Designing a minibinder for Golgi SNAP receptor complex member 1

The binder covers parts of two helices and the loop between them on Golgi SNAP receptor complex member 1 from Neoptera. This surface mixes exposed hydrophobic side chains with lysines and glutamates. All structures and outcomes here are computer predictions, not laboratory measurements.

Target sequence: MTDVVDLRKQARHLENEIDAKLVAFSKLGINTSARHVNADEIPLLDEEQVFENMASEIETLLSKLLFINERMSELQPNGAAMLHTMQRHKEILKDYKLEFNKIRNNFIARKDREDLLGSVRKEIE

Starting binder, 65 residues: SAMEEFKRSVRELLERARRGDLDAIRQIKAALRERLDTLPESERSEYLIFAVEALAAIREIEARQ

Here is the predicted structure of the unmutated complex.
């Protein structure tokens, strides 16, 4: 069943899931100095791969939320309360996209700084 | 469950790392990698959130060293 009430429930579920992932994702954006001195005998988790996997999941969830919001708009009855509800969902999606892009840009900037610092250290050695 | 046992083991390693056992950091990353290789698809989302949080905790520990 795909009536508007069911679609609203799906939208709230997706919004909650995106929020939880964005909270976790923002913790990776924290700038720290890291040195990777490993014995290469044991496979270790690659932080960049985890970042890319989480970003991909969030992008998929954002796309699903957009689809649900568009479906709700197509099925929306005339009514001020529903119009306000749809505006709220659109604003939530917009805010999540902005937060996601901010976190992603912070991680990329940290990665670029770490690559630069690594190159300097390599030349000093 | 296997996931909860995995999370508990990583949390114990984090406590060791907080007490200065830096080899625990390598063990955490190895455990996370091994779990990823055997992970059921239905648990990937839960794993990713936990892995991100564990990596963030490691970064905090390393920043204090």
């Amino acid at each position: 069943m795909t009536d508007v009430v069911d679609l609203r429930k799906q939208a709230r579920h997706l919004e909650n899931e995106i929020d939880a992932k964005l909270v976790a994702f923002s913790k990776l954006g924290i700038n720290t100095s890291a040195r990777h001195v490993n014995a290469d005998e044991i496979p270790l988790l690659d932080e960049e791969q985890v970042f890319e996997n989480m970003a991909s999941e969030i992008e998929t969830l954002l796309s699903k939320l957009l689809f649900i919001n568009e479906r709700m708009s197509e099925l929306q009855p005339n009514g001020a309360a529903m119009l306000h509800t749809m505006q709220r969902h659109k604003e939530i999606l917009k805010d999540y996209k902005l937060e996601f892009n901010k976190i992603r840009n912070n991680f990329i900037a940290r990665k670029d700084r770490e690559d630069l610092l690594g190159s300097v250290r390599k030349e000093i050695e | 469950s296997a996931m909860e046992e995995f999370k508990r083991s990583v949390r114990e390693l984090l406590e060791r790392a907080r007490r200065g056992d830096l080899d625990a950091i390598r063990q955490i990353k190895a455990a996370l990698r091994e779990r990823l290789d055997t992970l059921p698809e239905s648990e990937r989302s839960e794993y990713l959130i936990f892995a991100v949080e564990a990596l963030a905790a490691i970064r905090e520990i390393e920043a204090r060293q």

At the start, binder helix 2 lies against the target's loop residues P43, L44 and L45. Binder helix 3 meets the target from K21 to L28 on one side and from E47 to E57 on the other. Each candidate is made from the current lead, the best design so far, and compared with it. Every change is in the binder.

1. S45→K replaces a helix 3 serine that hydrogen-bonds to target K21. The candidate ranks worse, and the starting design stays. The new lysine finds no steady partner, and the binder sits differently on the target. A likely reason is that a hydrogen bond has been traded for repulsion between two positive charges.

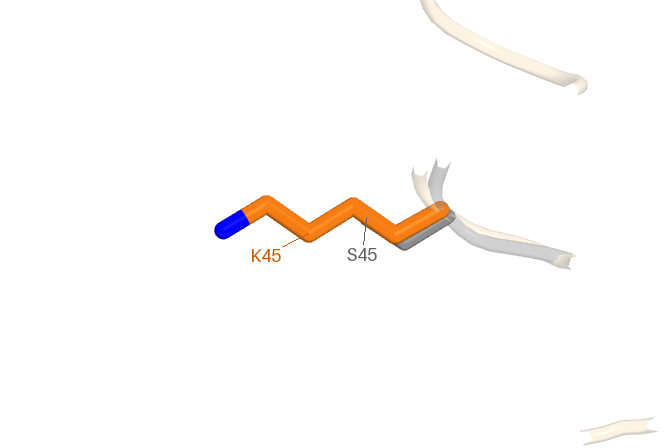
S45→K, with the old side chain in gray and the new in orange; target residues, blue in these close-ups, are too distant to appear here. Each close-up shows one of several predicted models, with close polar atoms joined by dashes; the discussion ignores those that don't recur across predictions.

2. V52→M lengthens a helix 3 side chain that rests against target A24 and L28. Predicted binding is far weaker, so the change is dropped. The binder relocates, leaving M52 against target L116, outside the original site. Both residues are hydrophobic, which suggests that the valine's compact shape matters.

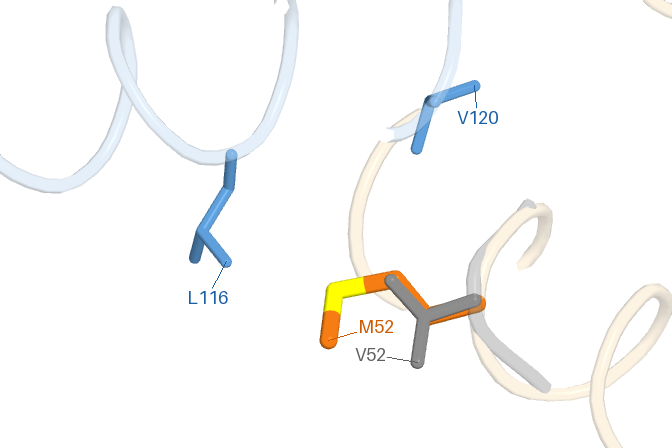
V52→M beside target L116 and V120, with the earlier binder overlaid on the new pose.

3. I49→Y puts an aromatic ring on helix 3, where isoleucine leans on target K21. This candidate ranks better and becomes the current lead. Y49 covers target A20 as well as K21. Elsewhere, binder K29 gains a salt bridge to target E47, while binder L48 and V52 reach target V50 and M54, respectively. The broad ring probably suits the shallow surface formed by an alanine and the hydrocarbon stem of a lysine.

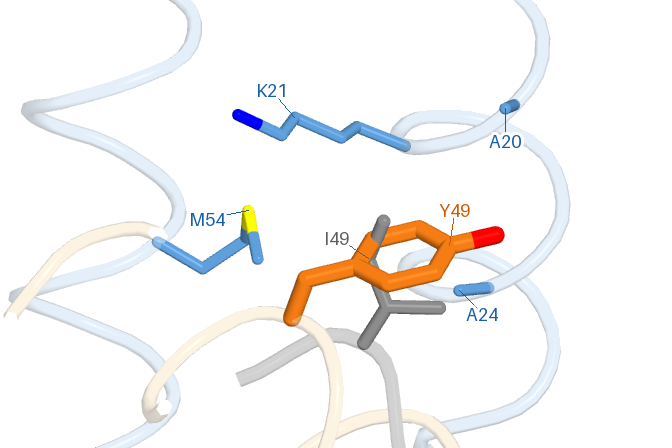
I49→Y among target A20, K21, A24 and M54.

4. R44→T shortens a helix 3 arginine that only grazes target N53. Predicted affinity decreases, and the arginine is kept. T44 makes no lasting contact, and the binder takes another pose. So faint an original contact does not readily explain the loss, though the arginine's charge or its greater preference for a helix may count.

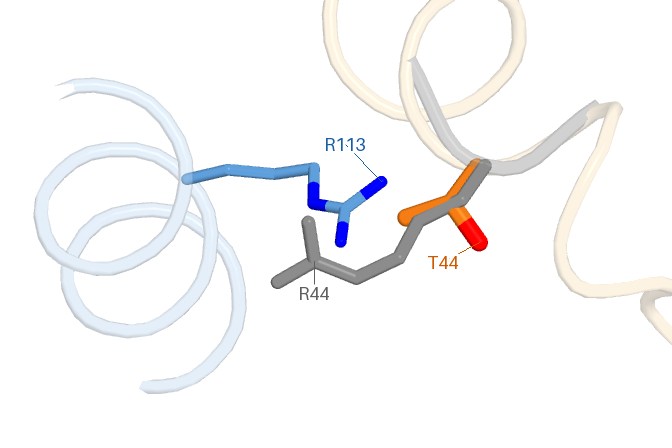
R44→T near target R113, with the earlier binder overlaid on the new pose.

5. R26→S replaces a helix 2 arginine that, in the current lead, forms a salt bridge with target D40. The candidate is predicted to bind far worse and is set aside. S26 has no steady partner, and the binder docks differently. Serine is probably too short to reach the target's loop from here.

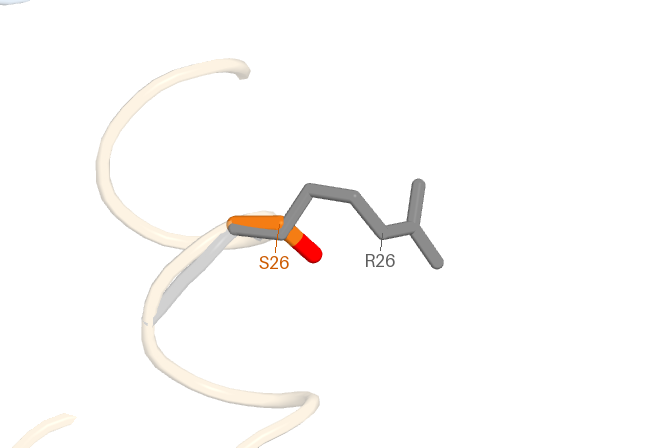
R26→S in the overlaid binders, with no target residue near enough to draw.

6. R33→K exchanges one positive residue for another on helix 2, where arginine lies across target P43, L44 and L45. Predicted binding is stronger, and the current lead now carries K33 and Y49. The lysine keeps those loop contacts and adds target Q49. Binder R44 gains a hydrogen bond to target N53 and binder R26 settles against target L44, although some contacts go, including the salt bridge from binder K29 to target E47. The slimmer tip of lysine may fit better where the loop meets the helix.

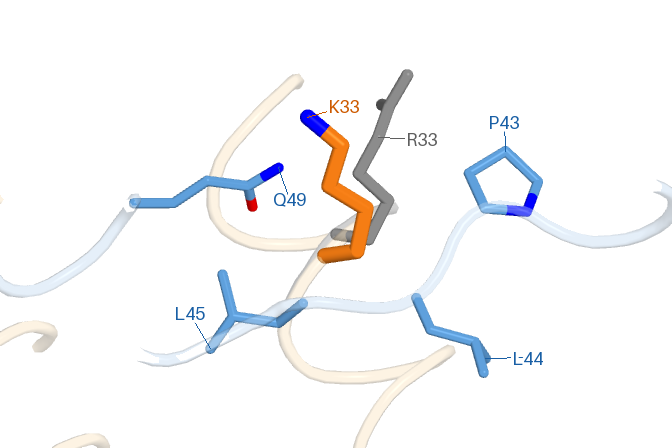
R33→K against target P43, L44, L45 and Q49.

7. V52→K + E62→L alters helix 3 twice. The valine nestles among target A24, K27 and L28, while the glutamate just brushes target N31 and S33. The pair ranks far worse and is discarded. The binder cannot be placed reliably, so there are no new contacts to interpret. A lysine in a hydrophobic spot beside target K27 is a plausible cause, but neither change is tested alone.

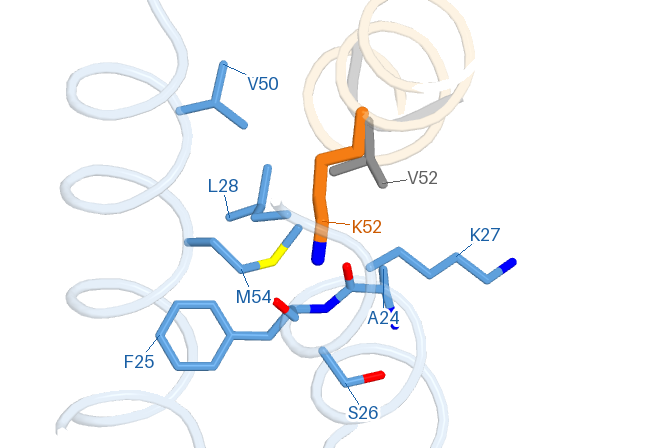
V52→K laid onto the earlier pose, among target residues including A24, K27, L28 and M54.

8. L32→M + K33→R changes neighbors on helix 2. The leucine touches target L45, and the lysine spans target P43 to L45 and Q49. Predicted affinity decreases sharply, and the current lead stands. Both new residues still meet the loop, but position 33 loses target Q49, and the hydrogen bonds from binder R44 and R59 to target N53 and K27 disappear. Undoing the change from candidate 6 probably explains part of the drop, and methionine may add to it.

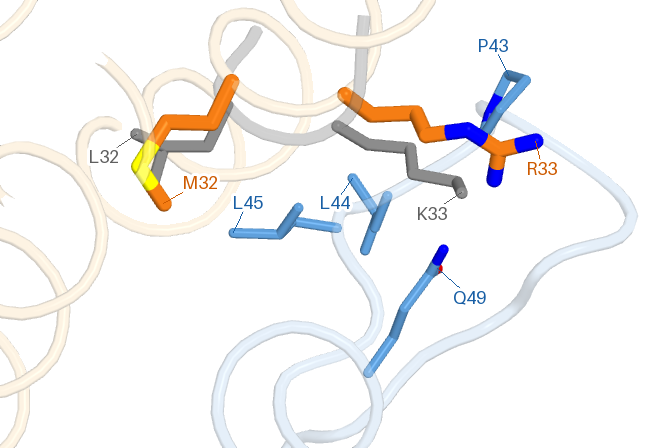
L32→M + K33→R beside target P43, L44, L45 and Q49.

9. K29→R keeps the charge of a helix 2 residue that rests on target L44 and shares a backbone-to-backbone hydrogen bond with target L45. The candidate ranks far worse and is not adopted. The binder moves away, with R29 merely skimming target E123 and I124. The contacts do not explain such a large response to so conservative a change.

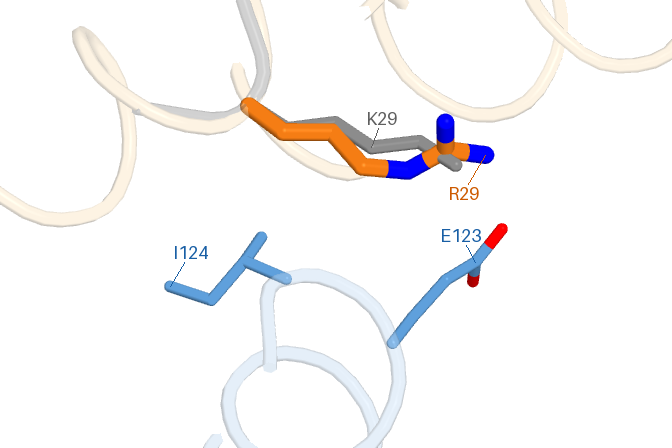
K29→R near target E123 and I124, with the earlier binder overlaid on the new pose.

10. I25→R introduces a charge at a helix 2 position with no steady target contact. Predicted binding is much weaker, so isoleucine stays. The arginine finds no partner either, yet the pose changes. The cause may be indirect: I25 could support the binder's own hydrophobic packing, which holds its helices in position.

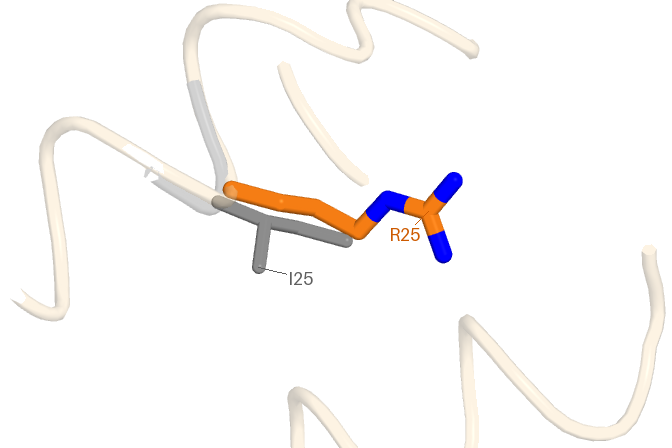
I25→R in the overlaid binders, with no target residue within drawing range.

11. R44→L replaces the helix 3 arginine that now hydrogen-bonds to target N53 and lies against target E57. The candidate is predicted to bind far worse and is dropped. In a different pose, the leucine only grazes target L117. Leucine is comfortable in helices, so the shortcoming it shares with threonine is more likely the lack of a long, positively charged side chain.

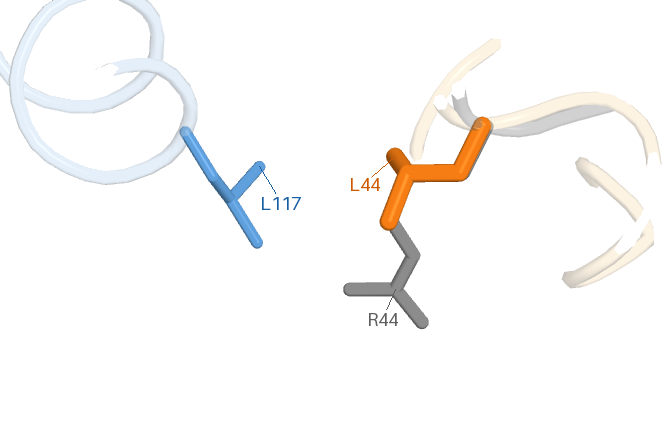
R44→L near target L117, with the earlier binder overlaid on the new pose.

12. S45→E + R59→T changes widely spaced residues on helix 3. The serine hydrogen-bonds to target K21. The arginine bonds to the backbone of target K27, touches target G29 and forms a salt bridge with target E47. Predicted affinity decreases greatly, and neither change is kept. The binder is repositioned, with both new residues out of steady contact. Threonine probably cannot span the gap that arginine bridges, though the glutamate may also be at fault.

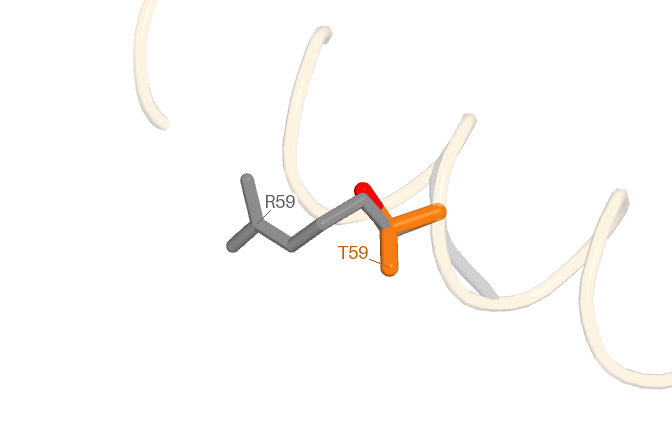
R59→T in the overlaid binders, with no target residue close enough to show.

13. K33→P + L48→A affects both contact helices. The lysine covers target P43 to L45 and Q49, and the leucine sits against target N53, M54 and E57. The pair ranks far worse and is rejected. No dependable pose emerges. Proline can disrupt a helix and alanine gives up most of leucine's hydrophobic surface, so either could be responsible.

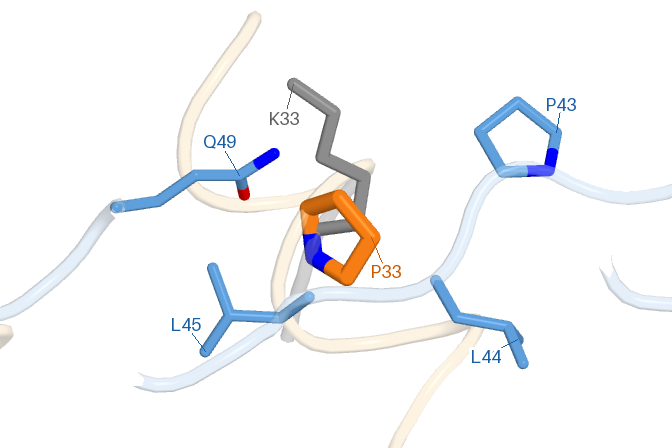
K33→P laid onto the earlier pose, beside target P43, L44, L45 and Q49.

14. K29→R + E53→D combines the change from candidate 9 with a shorter acid on helix 3. The lysine contacts target L44 and the backbone of target L45, while the glutamate has no steady partner in the current lead. Predicted affinity increases, and both changes are carried forward. R29 keeps the lysine's contacts, adding a hydrogen bond to the backbone of target L45 and a salt bridge to target E47. D53 forms a salt bridge with target K27, while binder L55 loses touch with target L45. Since R29 alone ranks far worse, D53 makes the difference here, perhaps by steadying a pose in which the arginine can reach its partners. D53 is not tested without R29.

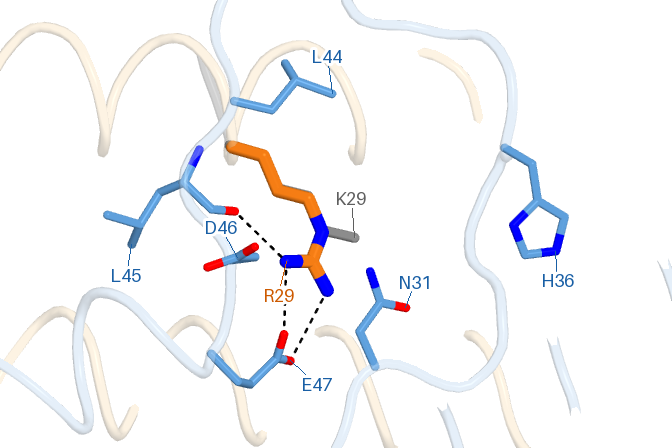
K29→R among target residues including L44, L45, D46 and E47.

15. L48→H puts a polar ring on helix 3, where leucine meets target N53, M54 and E57. Predicted binding is far weaker, and leucine is retained. The histidine touches target V50 instead, and the binder slides, pulling its R26 and R29 off target L44. A hydrophobic fit against target M54 seems to help align the whole interface.

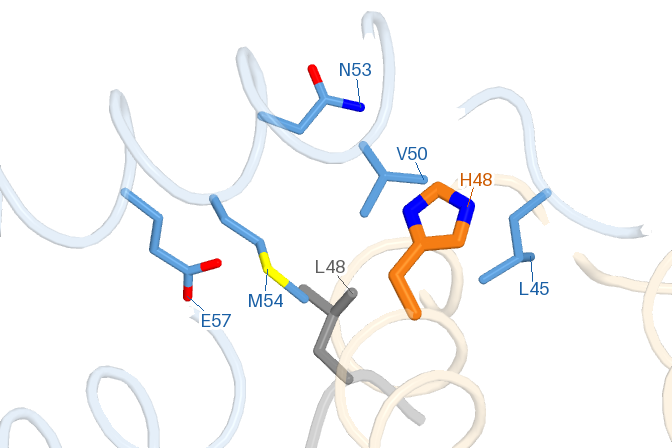
L48→H with target L45, V50, N53, M54 and E57.

16. R44→T repeats the change from candidate 4, now on an arginine that hydrogen-bonds to target N53 and lies along target E57. The candidate ranks far worse, so R44 stays. The binder adopts another pose, with T44 just brushing target R113. The larger penalty this time may reflect the fuller contacts that the arginine has acquired.

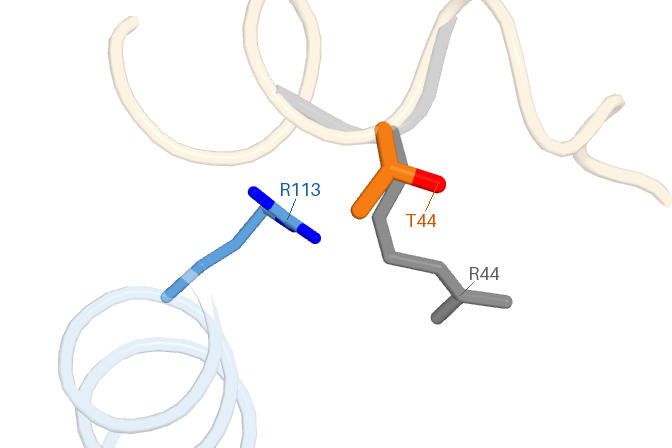
R44→T and target R113, with the earlier binder overlaid on the new pose.

17. L36→A + R59→S trims a side chain on each contact helix. The leucine lightly touches target L45 and N53, and the arginine links target K27, G29 and E47. The candidate is predicted to bind much worse and is discarded. A36 only skims target I42, as S59 does target N31 and A34. The binder shifts, and its R29 loses the backbone pairing with target L45. As in candidate 12, losing the arginine's bridge is a likely cause, but the second change prevents a firm assignment.

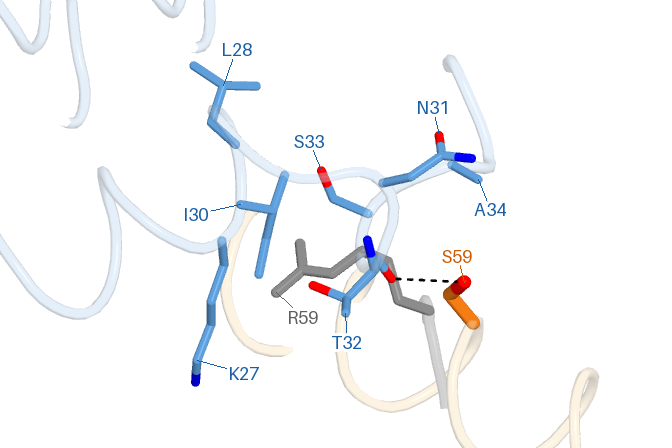
R59→S beside target residues including K27, L28, N31 and A34.

18. R26→M + A30→S alters helix 2. The arginine forms a salt bridge with target E41 and rests on target L44, while the alanine makes glancing contact with target I42 to L44. Predicted binding is essentially unchanged, and the current lead stays. M26 loses the salt bridge but still lies against target L44, and S30 behaves much like alanine. Read alongside the serine of candidate 5, this suggests that reach matters more than charge at position 26.

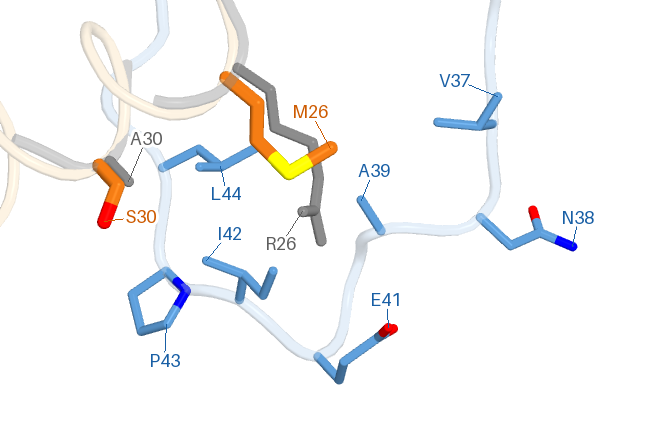
R26→M + A30→S beside target residues including E41, I42, P43 and L44.

19. R29→T places a short, branched residue on helix 2, where arginine engages target L44, E47 and the backbone of L45. The candidate ranks far worse and is not kept. The binder moves, bringing T29 against target R113. Threonine cannot make the salt bridge and probably lacks the length to lie along the loop.

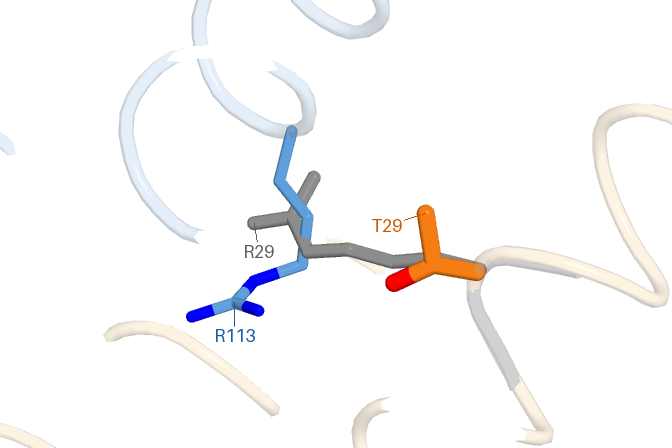
R29→T near target R113, with the earlier binder overlaid on the new pose.

The best design overall is candidate 14, which carries K29→R + R33→K + I49→Y + E53→D. It ranks far better than the start, and its interface is predicted with confidence.

Final binder: SAMEEFKRSVRELLERARRGDLDAIRQIRAALKERLDTLPESERSEYLYFAVDALAAIREIEARQ

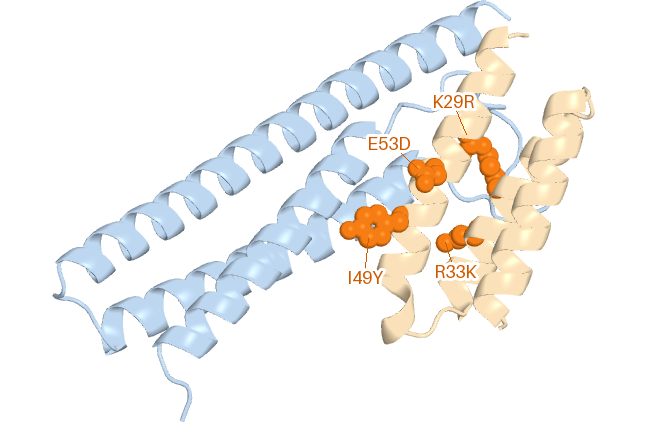
The final complex, with the target in pale blue, the binder in pale orange and the side chains that differ from the start as orange spheres.

Along the target's loop, the predictions favor long side chains on binder helix 2. Position 26 appears to need reach, with arginine or, alongside S30, methionine serving about equally. Lysine is preferred to arginine at 33, where it covers target P43 to L45 and hydrogen-bonds to target Q49, and binder L32 rests on target L45. Arginine at 29 ties the loop backbone to target E47, but is favored only together with binder D53, which pairs with target K27.

On helix 3, the predictions favor a hydrophobic center: leucine at 48 against target M54, tyrosine at 49 over target A20, K21 and A24, compact valine at 52 by target L28, and the unvaried L55 on target V50. Polar residues flank this center, with binder R44 at target N53 and E57, binder S45 at target K21, and binder R59 bridging target K27 and E47, although the evidence for R59 comes from paired changes.

The predictions disfavor short replacements for the interface arginines, a longer residue at 52, a polar ring at 48, a lysine facing target K21, and arginine in place of binder I25. They also favor judging changes in combination, because the same substitution can rank far worse alone and better with a partner.